# Antibody variants against a CarD-like/TRCF domain protein

The target is a CarD-like/TRCF domain protein from Actinomycetes. Its site is a mostly helical surface that includes a short loop.

Target sequence: MAQGDLTVRVPAENAEYVGVRDVVGQEGLDKVFQVLRAPHTEEPTNWSRRYKANLEKLASGDVNKVAEVVRDLWRRDQERGLSAGEKRMLAKARQILVGELALAESTDDAKAETILDEVLAAAS

Starting antibody Fv: VH: QVQLVQSGAEVKKPGASVKVSCKAFGYTFTHSEIHWVRQAPGQGLEWVGWISPYSGTTRYAQKFQGRVTMTRDTSISTAYMELSRLRSDDTAVYYCARMIMLISGRSSSWGQGTMVTVSS VL: DIQMTQSPSSVSASVGDRVTIACQASQYINNHLNWYQQRPGKAPQLLIYAANKLKSGVPSRFSGSGSGTDFTLTINSLQPEDFATYYCQQDKGSVLTFGGGTKLEIK

Structure prediction before any mutation:
């Protein structure tokens, strides 16, 4: 499998080299944090419609839509808790967003998760 | 005001285990990680590891892998560090701390320290 | 784990002096470098984060510089309360390490 004209191996997550990065750059990272900090979101009132809307965001391939799912479910969890399905969805969405943040911050997933949680906590 | 309050001093024999507690006040416990840092008498700071109170995820310095276990009880806002198979060079003050690298700000709060003495 | 080498291990200086302390990482850490001050018998306190950002309440005579692998803490116009031990600490990833420390003593 080839990725362009030069095959560069990233030996582990959080590799130090500045390689090809085609999902989130510095400008994209700022946008993600802006989404995570947004003070209010309008959600469908019906649980089933809200759940489906979140599934569609996760399937979109848009990191900002993933950030919306993480933000909204995280805030709901702080206020009233989540269903088992929602907990699984939040865990999956967090994993995706954490991976993107780790690449953008040139760090590992564990630290990126810490950064995410602190951004979410600060916005609350 | 953020405050981390640690359990009292301990004296242990080689081969034993010690479990130090760190109770958090003044913030929502699950919103930031707790680090453990030790300092042997007259020596520098040595990072032991951290735990996320939210997820329970841990990371340990390579030196402590297999001997340290960090846990937490979110119902009482308390983090724990357990170090097993103690030896005399584990004698140190053990601190818990919030050493958070926030994107939007920095805070650092340290417990008062717990002296652990390992002697025969 | 990333090794942090501090130099010098100790320095003697007078009130009013300018002091520099160096810290070198064993691999690239971008700006993920913090500086702590520890006074005798006290817990460490954060001075500088992200290589060059002063924590709130820290006097402006403290400054940090560097990126990548080489970092410097500078104290301008040394004051009596600055005689302490200083540590660099990297947080590039989720495994942290401290430098060996630099003890700043009054001459």
């Amino acid at each position: 499998m080839a990725q362009g004209d030069l095959t560069v191996r990233v030996p582990a997550e959080n590799a130090e080299y500045v390689g090809v990065r085609d999902v989130v750059g510095q400008e994209g990272l700022d946008k993600v944090f802006q989404v995570l900090r947004a003070p209010h979101t309008e959600e469908p009132t019906n649980w089933s419609r809200r759940y489906k809307a979140n599934l569609e965001k996760l399937a979109s391939g848009d990191v900002n839509k993933v950030a919306e799912v993480v933000r909204d479910l995280w805030r709901r969890d702080q206020e009233r808790g989540l269903s088992a399905g929602e907990k699984r969805m939040l865990a999956k969405a967090r994993q995706i967003l954490v991976g993107e943040l780790a690449l953008a911050e040139s760090t590992d997933d564990a630290k990126a998760e810490t950064i995410l949680d602190e951004v979410l906590a600060a916005a609350s | 005001q953020v405050q981390l309050v640690q359990s009292g001093a301990e004296v242990k024999k080689p081969g034993a285990s010690v479990k130090v507690s760190c109770k958090a006040f003044g913030y929502t416990f699950t919103h930031s990680e707790i680090h453990w840092v030790r300092q042997a008498p007259g020596q520098g700071l040595e990072w032991v590891g951290w735990i996320s109170p939210y997820s329970g995820t841990t990371r340990y310095a390579q030196k402590f892998q297999g001997r340290v276990t960090m846990t937490r009880d979110t119902s009482i806002s308390t983090a724990y560090m357990e170090l097993s198979r103690l030896r005399s060079d584990d004698t140190a003050v053990y601190y818990c701390a919030r050493m958070i690298m926030l994107i939007s700000g920095r805070s650092s709060s340290w417990g008062q320290g717990t002296m652990v003495t390992v002697s025969s | 784990d990333i090794q942090m080498t501090q130099s010098p291990s100790s320095v003697s200086a007078s009130v009013g002096d300018r002091v520099t302390i160096a810290c070198q990482a064993s691999q690239y850490i971008n700006n993920h470098l913090n500086w702590y001050q520890q006074r005798p018998g006290k817990a460490p306190q954060l001075l500088i984060y992200a290589a060059n950002k002063l924590k709130s309440g820290v006097p402006s005579r403290f400054s940090g510089s560097g990126s990548g692998t080489d970092f410097t803490l500078t104290i301008n116009s040394l004051q009596p309360e600055d005689f302490a031990t200083y540590y660099c600490q990297q947080d590039k990833g989720s495994v942290l390490t401290f430098g060996g420390g630099t003890k700043l003593e009054i001459k």

Residues are numbered sequentially along each chain, not by an antibody scheme. Antibody residues are marked heavy or light, and unmarked residues belong to the target. All structures and outcomes here are computed, and none is measured. Each variant is built on the running best and compared with it.

## 1. Heavy S52R

Heavy S52R makes predicted binding much stronger and becomes the running best. The starting Fv cannot be placed reliably on the target, whereas this variant adopts a defined pose. Its CDR-H2 arginine lies against E113, forms a salt bridge with it, and hydrogen bonds to T114 and the A110 backbone. Arginine's reach and positive charge probably supply an anchor that serine cannot.

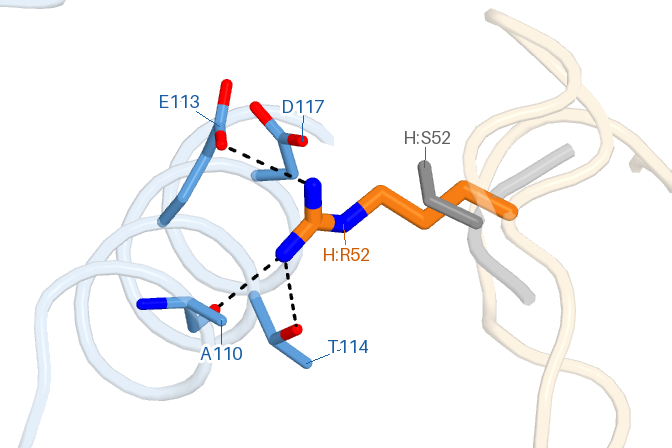
Heavy S52R near A110, E113, T114 and D117, with the old side chain gray, the new one orange and target residues blue. In every panel, a dashed line is a polar contact in that particular model; the discussion ignores those that don't recur across predictions.

## 2. Heavy R52W + heavy Y54Q

Heavy R52W + heavy Y54Q is strongly disfavored by the calculation. The pair removes both the arginine that engages E113 and the tyrosine that hydrogen bonds to D77, and no reliable pose remains. Losing the arginine is a likely cause, given variant 1, but the two effects are not separated.

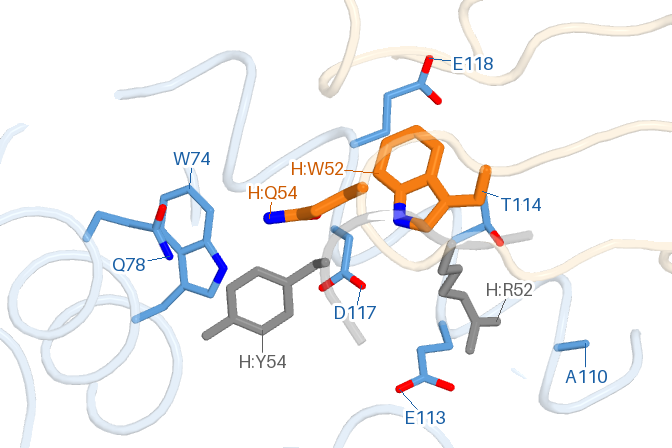
Heavy R52W + heavy Y54Q with target residues including W74, Q78, E113 and D117.

## 3. Heavy H31Y

Heavy H31Y leaves predicted binding about the same and is not kept. Either ring at this CDR-H1 position rests against A121. Elsewhere, heavy L102 gains contact with F33 while heavy Y54 loses its hydrogen bond to D77, changes that may offset each other.

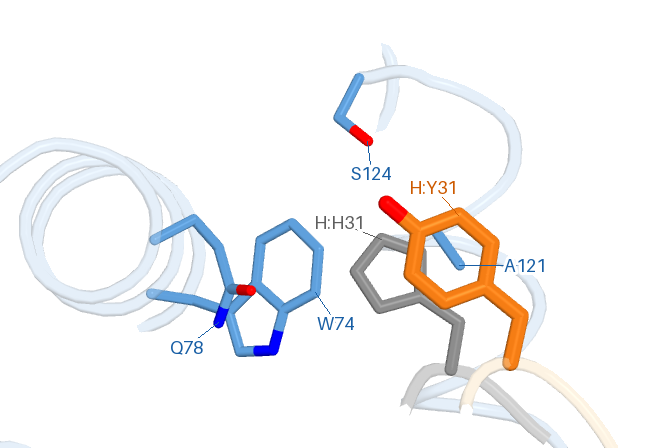
Heavy H31Y with W74, Q78, A121 and S124.

## 4. Heavy M101I + heavy L102V

Heavy M101I + heavy L102V comes out level with the running best, which stays. In CDR-H3, the isoleucine adds K111 and I115 to the methionine's contact with T114, while the shorter valine no longer reaches V119. Both positions keep their backbone hydrogen bonds to E118, which may explain the tolerance.

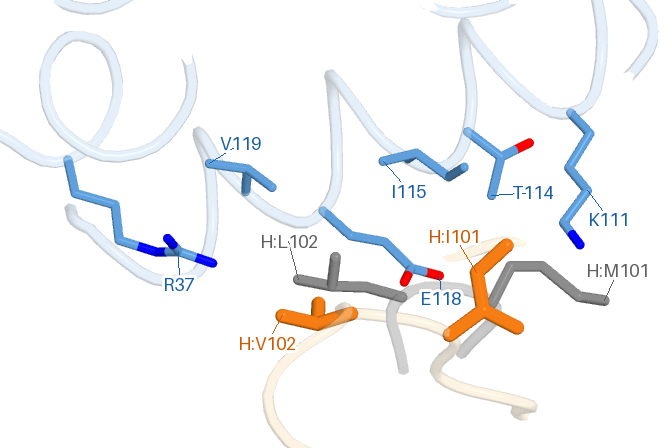
Heavy M101I + heavy L102V with target residues including K111, T114, I115, E118 and V119.

## 5. Heavy E33D + light G93K

Heavy E33D + light G93K is predicted to be harmless, but offers no gain and is set aside. The CDR-H1 aspartate keeps the glutamate's hydrogen bond to T114 without its packing, and the CDR-L3 lysine, like the glycine, only grazes the target loop. New contacts elsewhere, including a hydrogen bond from light K92 to the E105 backbone, accompany loss of the heavy Y54 bond to D77.

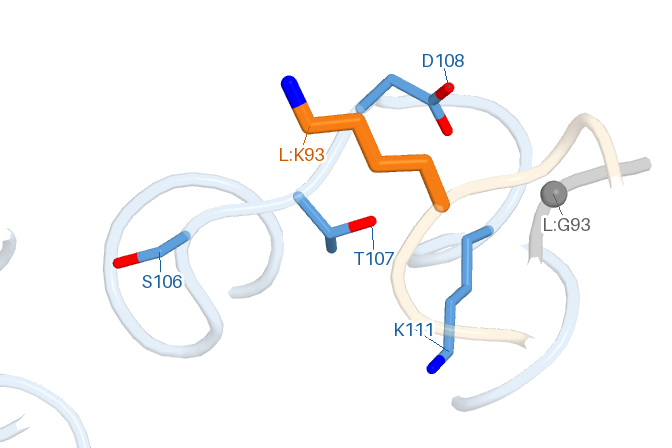
Light G93K with S106, T107, D108 and K111.

## 6. Heavy S104E + heavy G105L

Heavy S104E + heavy G105L comes out ahead in the prediction, and both CDR-H3 mutations join the running best. The glutamate, like the serine, makes only marginal contact with R37, and the leucine brushes A122 where glycine has no consistent partner. Attraction between the glutamate and R37 is plausible, although neither mutation can be credited alone here.

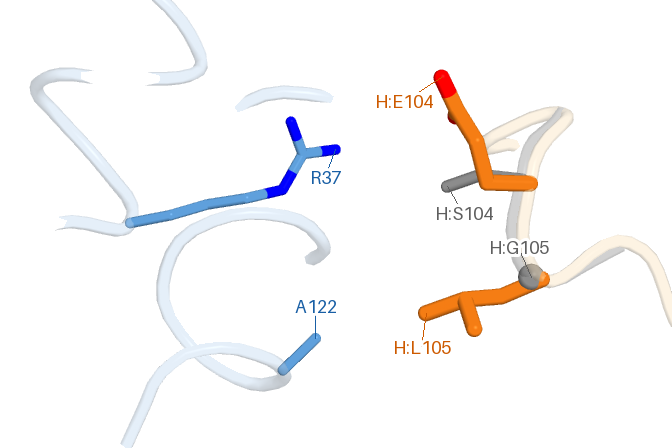
Heavy S104E + heavy G105L with R37 and A122.

## 7. Heavy I100N

Predicted binding is weaker with heavy I100N, so isoleucine stays. The asparagine packs against E118 and hydrogen bonds to it, whereas the isoleucine scarcely reaches it. Heavy M101 also gains contact with K111. These added contacts do not explain the decline.

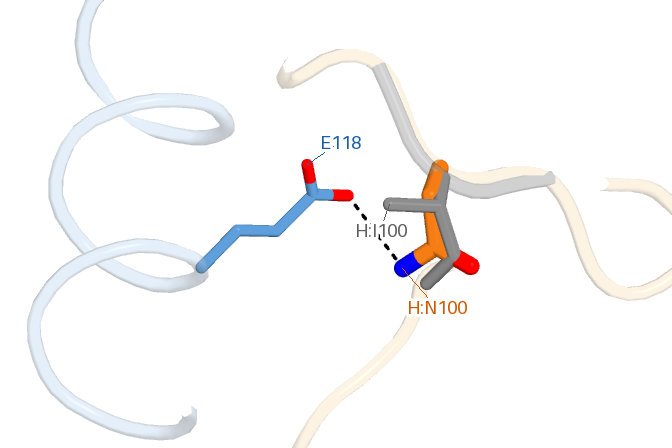
Heavy I100N with E118.

## 8. Light H32R

Light H32R is neutral in the prediction and is not carried forward. The CDR-L1 histidine hydrogen bonds to K111, while the arginine instead forms a salt bridge with E105 and a hydrogen bond to its backbone. It also brings positive charge close to K111, which may cancel the benefit.

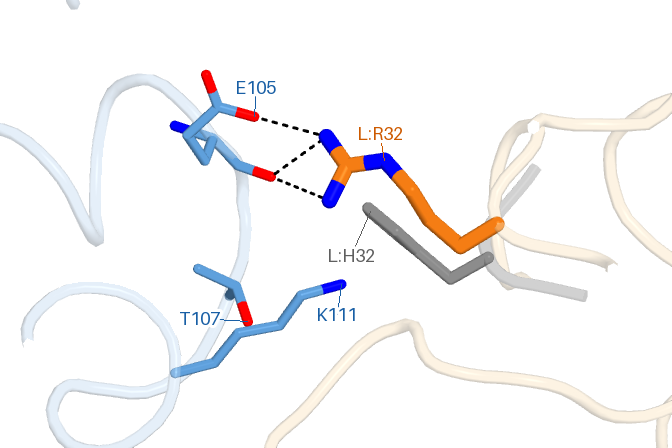
Light H32R with E105, T107 and K111.

## 9. Heavy E33Q + light K92N

Heavy E33Q + light K92N falls far behind in the prediction. In the running best, heavy E33 hydrogen bonds to T114, and light K92 bonds to the S106 backbone and, through its own backbone, to T107. The variant has no dependable pose, so the loss cannot be traced to a particular contact or mutation.

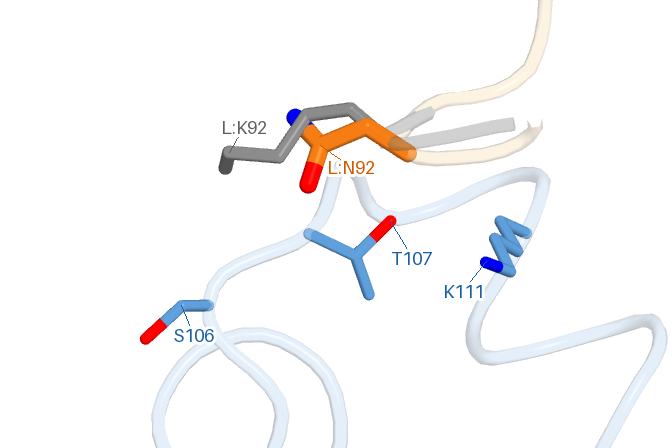
Light K92N overlaid on the pose of the running best, with S106, T107 and K111.

## 10. Heavy M99H

Heavy M99H is predicted to be very harmful. Both side chains make only slight contact with E118, yet the variant loses the heavy L102 backbone hydrogen bond to E118 and the light H32 bond to K111. The flexible, nonpolar methionine may support the surrounding loops in a way that a rigid, polar ring cannot.

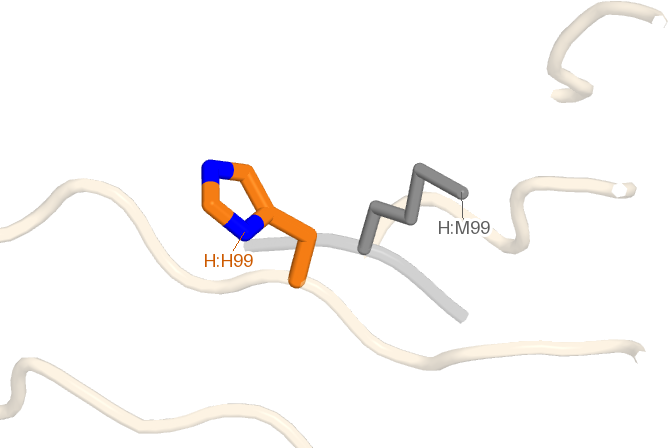
Heavy M99H, with no target residue near enough to be drawn.

## 11. Light S94E

The calculation disfavors light S94E. The CDR-L3 serine hydrogen bonds to D108 through both its backbone and its side chain. Glutamate keeps only the backbone bond and sets a negative charge against D108, so repulsion probably contributes. This position also loses its packing with K111, and heavy W50 loses contact with A110.

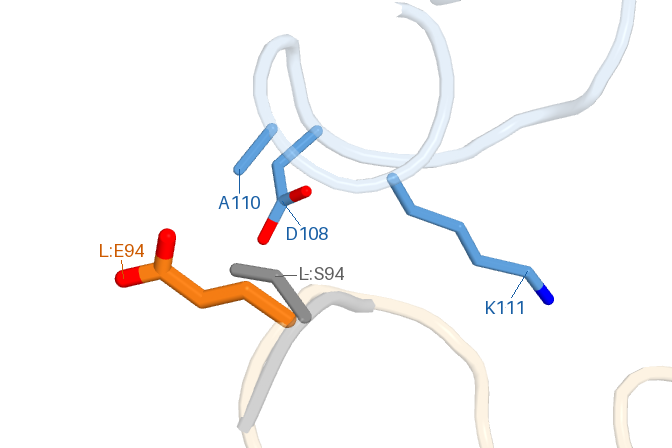
Light S94E with D108, A110 and K111.

## 12. Heavy E33D + heavy L102R

Heavy E33D + heavy L102R weakens predicted binding. The aspartate again keeps the T114 hydrogen bond without the packing, and the arginine retains the leucine's contacts with E118 and V119. Because heavy E33D is tolerated in variant 5, the arginine is the likelier cause, perhaps because a charge fits poorly against nonpolar V119. Neither mutation is tested alone.

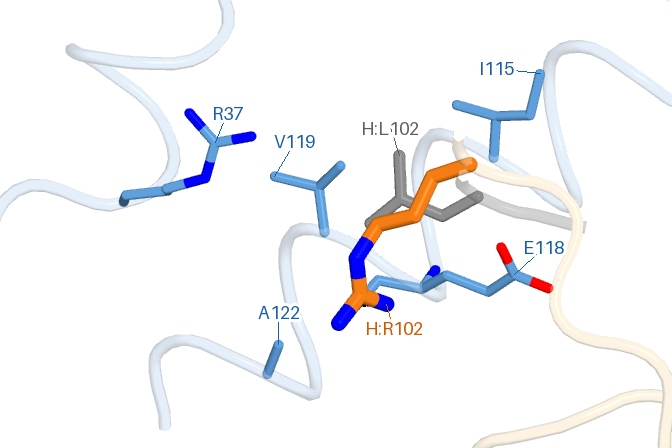
Heavy L102R with R37, I115, E118, V119 and A122.

## 13. Heavy E104V

With heavy E104V, predicted binding is much weaker. Valine loses the glutamate's glancing contact with R37, and heavy W50 no longer rests on A110. This single mutation shows that the position matters more to the prediction than its sparse contact suggests, possibly because opposite charges attract without close packing.

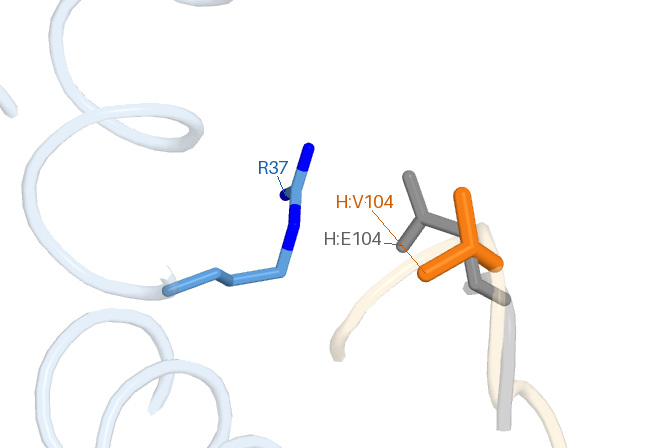
Heavy E104V with R37.

## 14. Heavy R59P + heavy I100L

Heavy R59P + heavy I100L makes little predicted difference, and the running best stands. Proline gives up the arginine's faint contacts with D108 and A110, while leucine sits more closely against E118. Heavy H31 gains contacts with W74 and Q78, but heavy E33 now lies near the like-charged E118. Together with variant 7, this suggests that heavy position 100 prefers a nonpolar side chain.

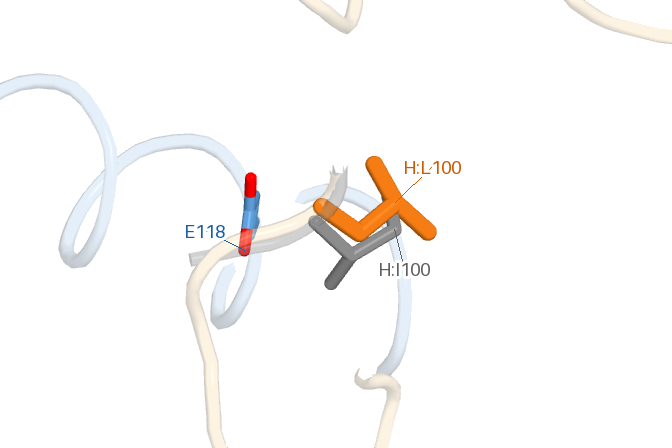
Heavy I100L with E118.

## 15. Heavy M101L + heavy E104N

Heavy M101L + heavy E104N is heavily disfavored by the calculation. Leucine preserves the methionine's contacts and adds K111, while light S94 loses its packing with that residue. Asparagine remains at the edge of R37 but carries no charge. The missing carboxylate is the more plausible cause, in line with variant 13, though the leucine may contribute.

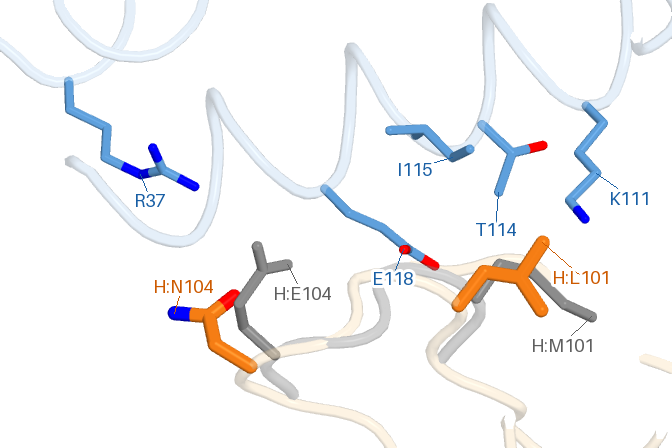
Heavy M101L + heavy E104N with R37, K111, T114, I115 and E118.

## 16. Heavy R59K + heavy M101A

Heavy R59K + heavy M101A ends about even in the prediction and is not adopted. Lysine makes no lasting target contact, and alanine loses the packing against T114 but keeps the backbone hydrogen bond to E118. At heavy position 101, the backbone appears to matter more than the side chain.

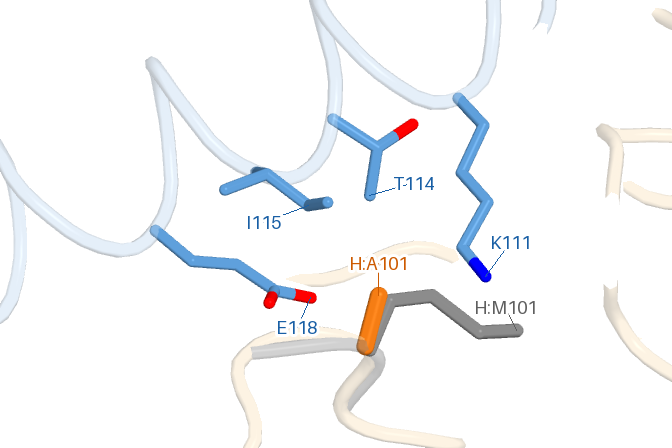
Heavy M101A with K111, T114, I115 and E118.

## 17. Heavy E33P + light G93N

Heavy E33P + light G93N is predicted to be helpful and becomes the running best. Proline keeps the packing against T114, drops the hydrogen bond and removes a negative charge facing an acidic helix. Where glycine only skims the loop, asparagine hydrogen bonds to T107 and the D108 backbone and lies against D108. Heavy R52 adds a salt bridge with D117, and heavy H31 engages W74 and Q78. Either mutation, or both, may account for the gain.

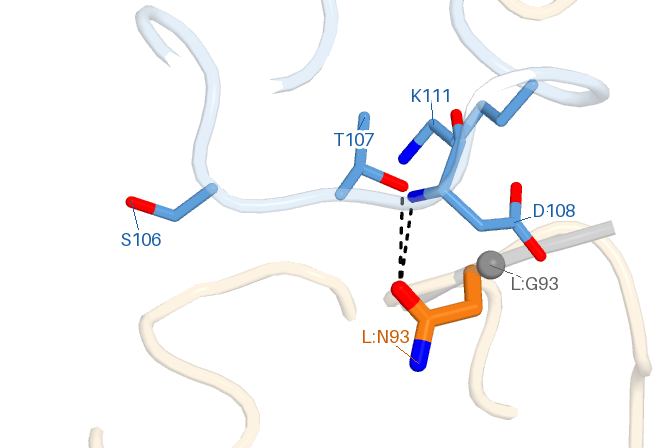
Light G93N with S106, T107, D108 and K111.

## The overall best design

The overall best carries heavy E33P + heavy S52R + heavy S104E + heavy G105L + light G93N. Its predicted binding is far stronger than that of the start, and its interface is modelled with confidence.

Final sequence: VH: QVQLVQSGAEVKKPGASVKVSCKAFGYTFTHSPIHWVRQAPGQGLEWVGWIRPYSGTTRYAQKFQGRVTMTRDTSISTAYMELSRLRSDDTAVYYCARMIMLIELRSSSWGQGTMVTVSS VL: DIQMTQSPSSVSASVGDRVTIACQASQYINNHLNWYQQRPGKAPQLLIYAANKLKSGVPSRFSGSGSGTDFTLTINSLQPEDFATYYCQQDKNSVLTFGGGTKLEIK

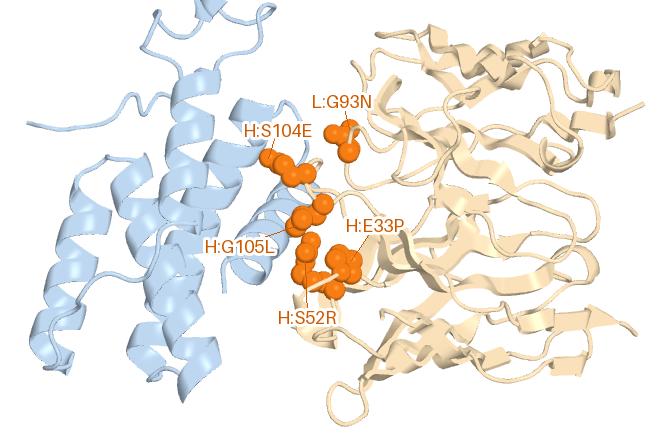
The whole final complex, with the target pale blue, the antibody pale orange and side chains that differ from the start as orange spheres.

## What the target wants from a binder

The predictions favor complementary charges at two positions. Arginine at heavy 52 pairs with E113 and D117, and glutamate at heavy 104 forms a salt bridge with R37 in the final model. CDR-H3 also holds E118 through the backbone of heavy 101 and 102, where smaller nonpolar side chains are tolerated. Methionine is favored at heavy 99, and isoleucine or leucine suits heavy 100.

Along the target loop, the predictions favor hydrogen bonding from light K92, N93 and S94, with the asparagine's benefit seen only alongside proline at heavy 33. Heavy 31, heavy 59 and light 32 accept the replacements tried.

The calculation disfavors an acid at light 94 beside D108, an uncharged residue at heavy 104, histidine at heavy 99 and asparagine at heavy 100. Paired mutations also argue, less directly, against removing heavy R52, placing arginine at heavy 102, or combining heavy E33Q + light K92N.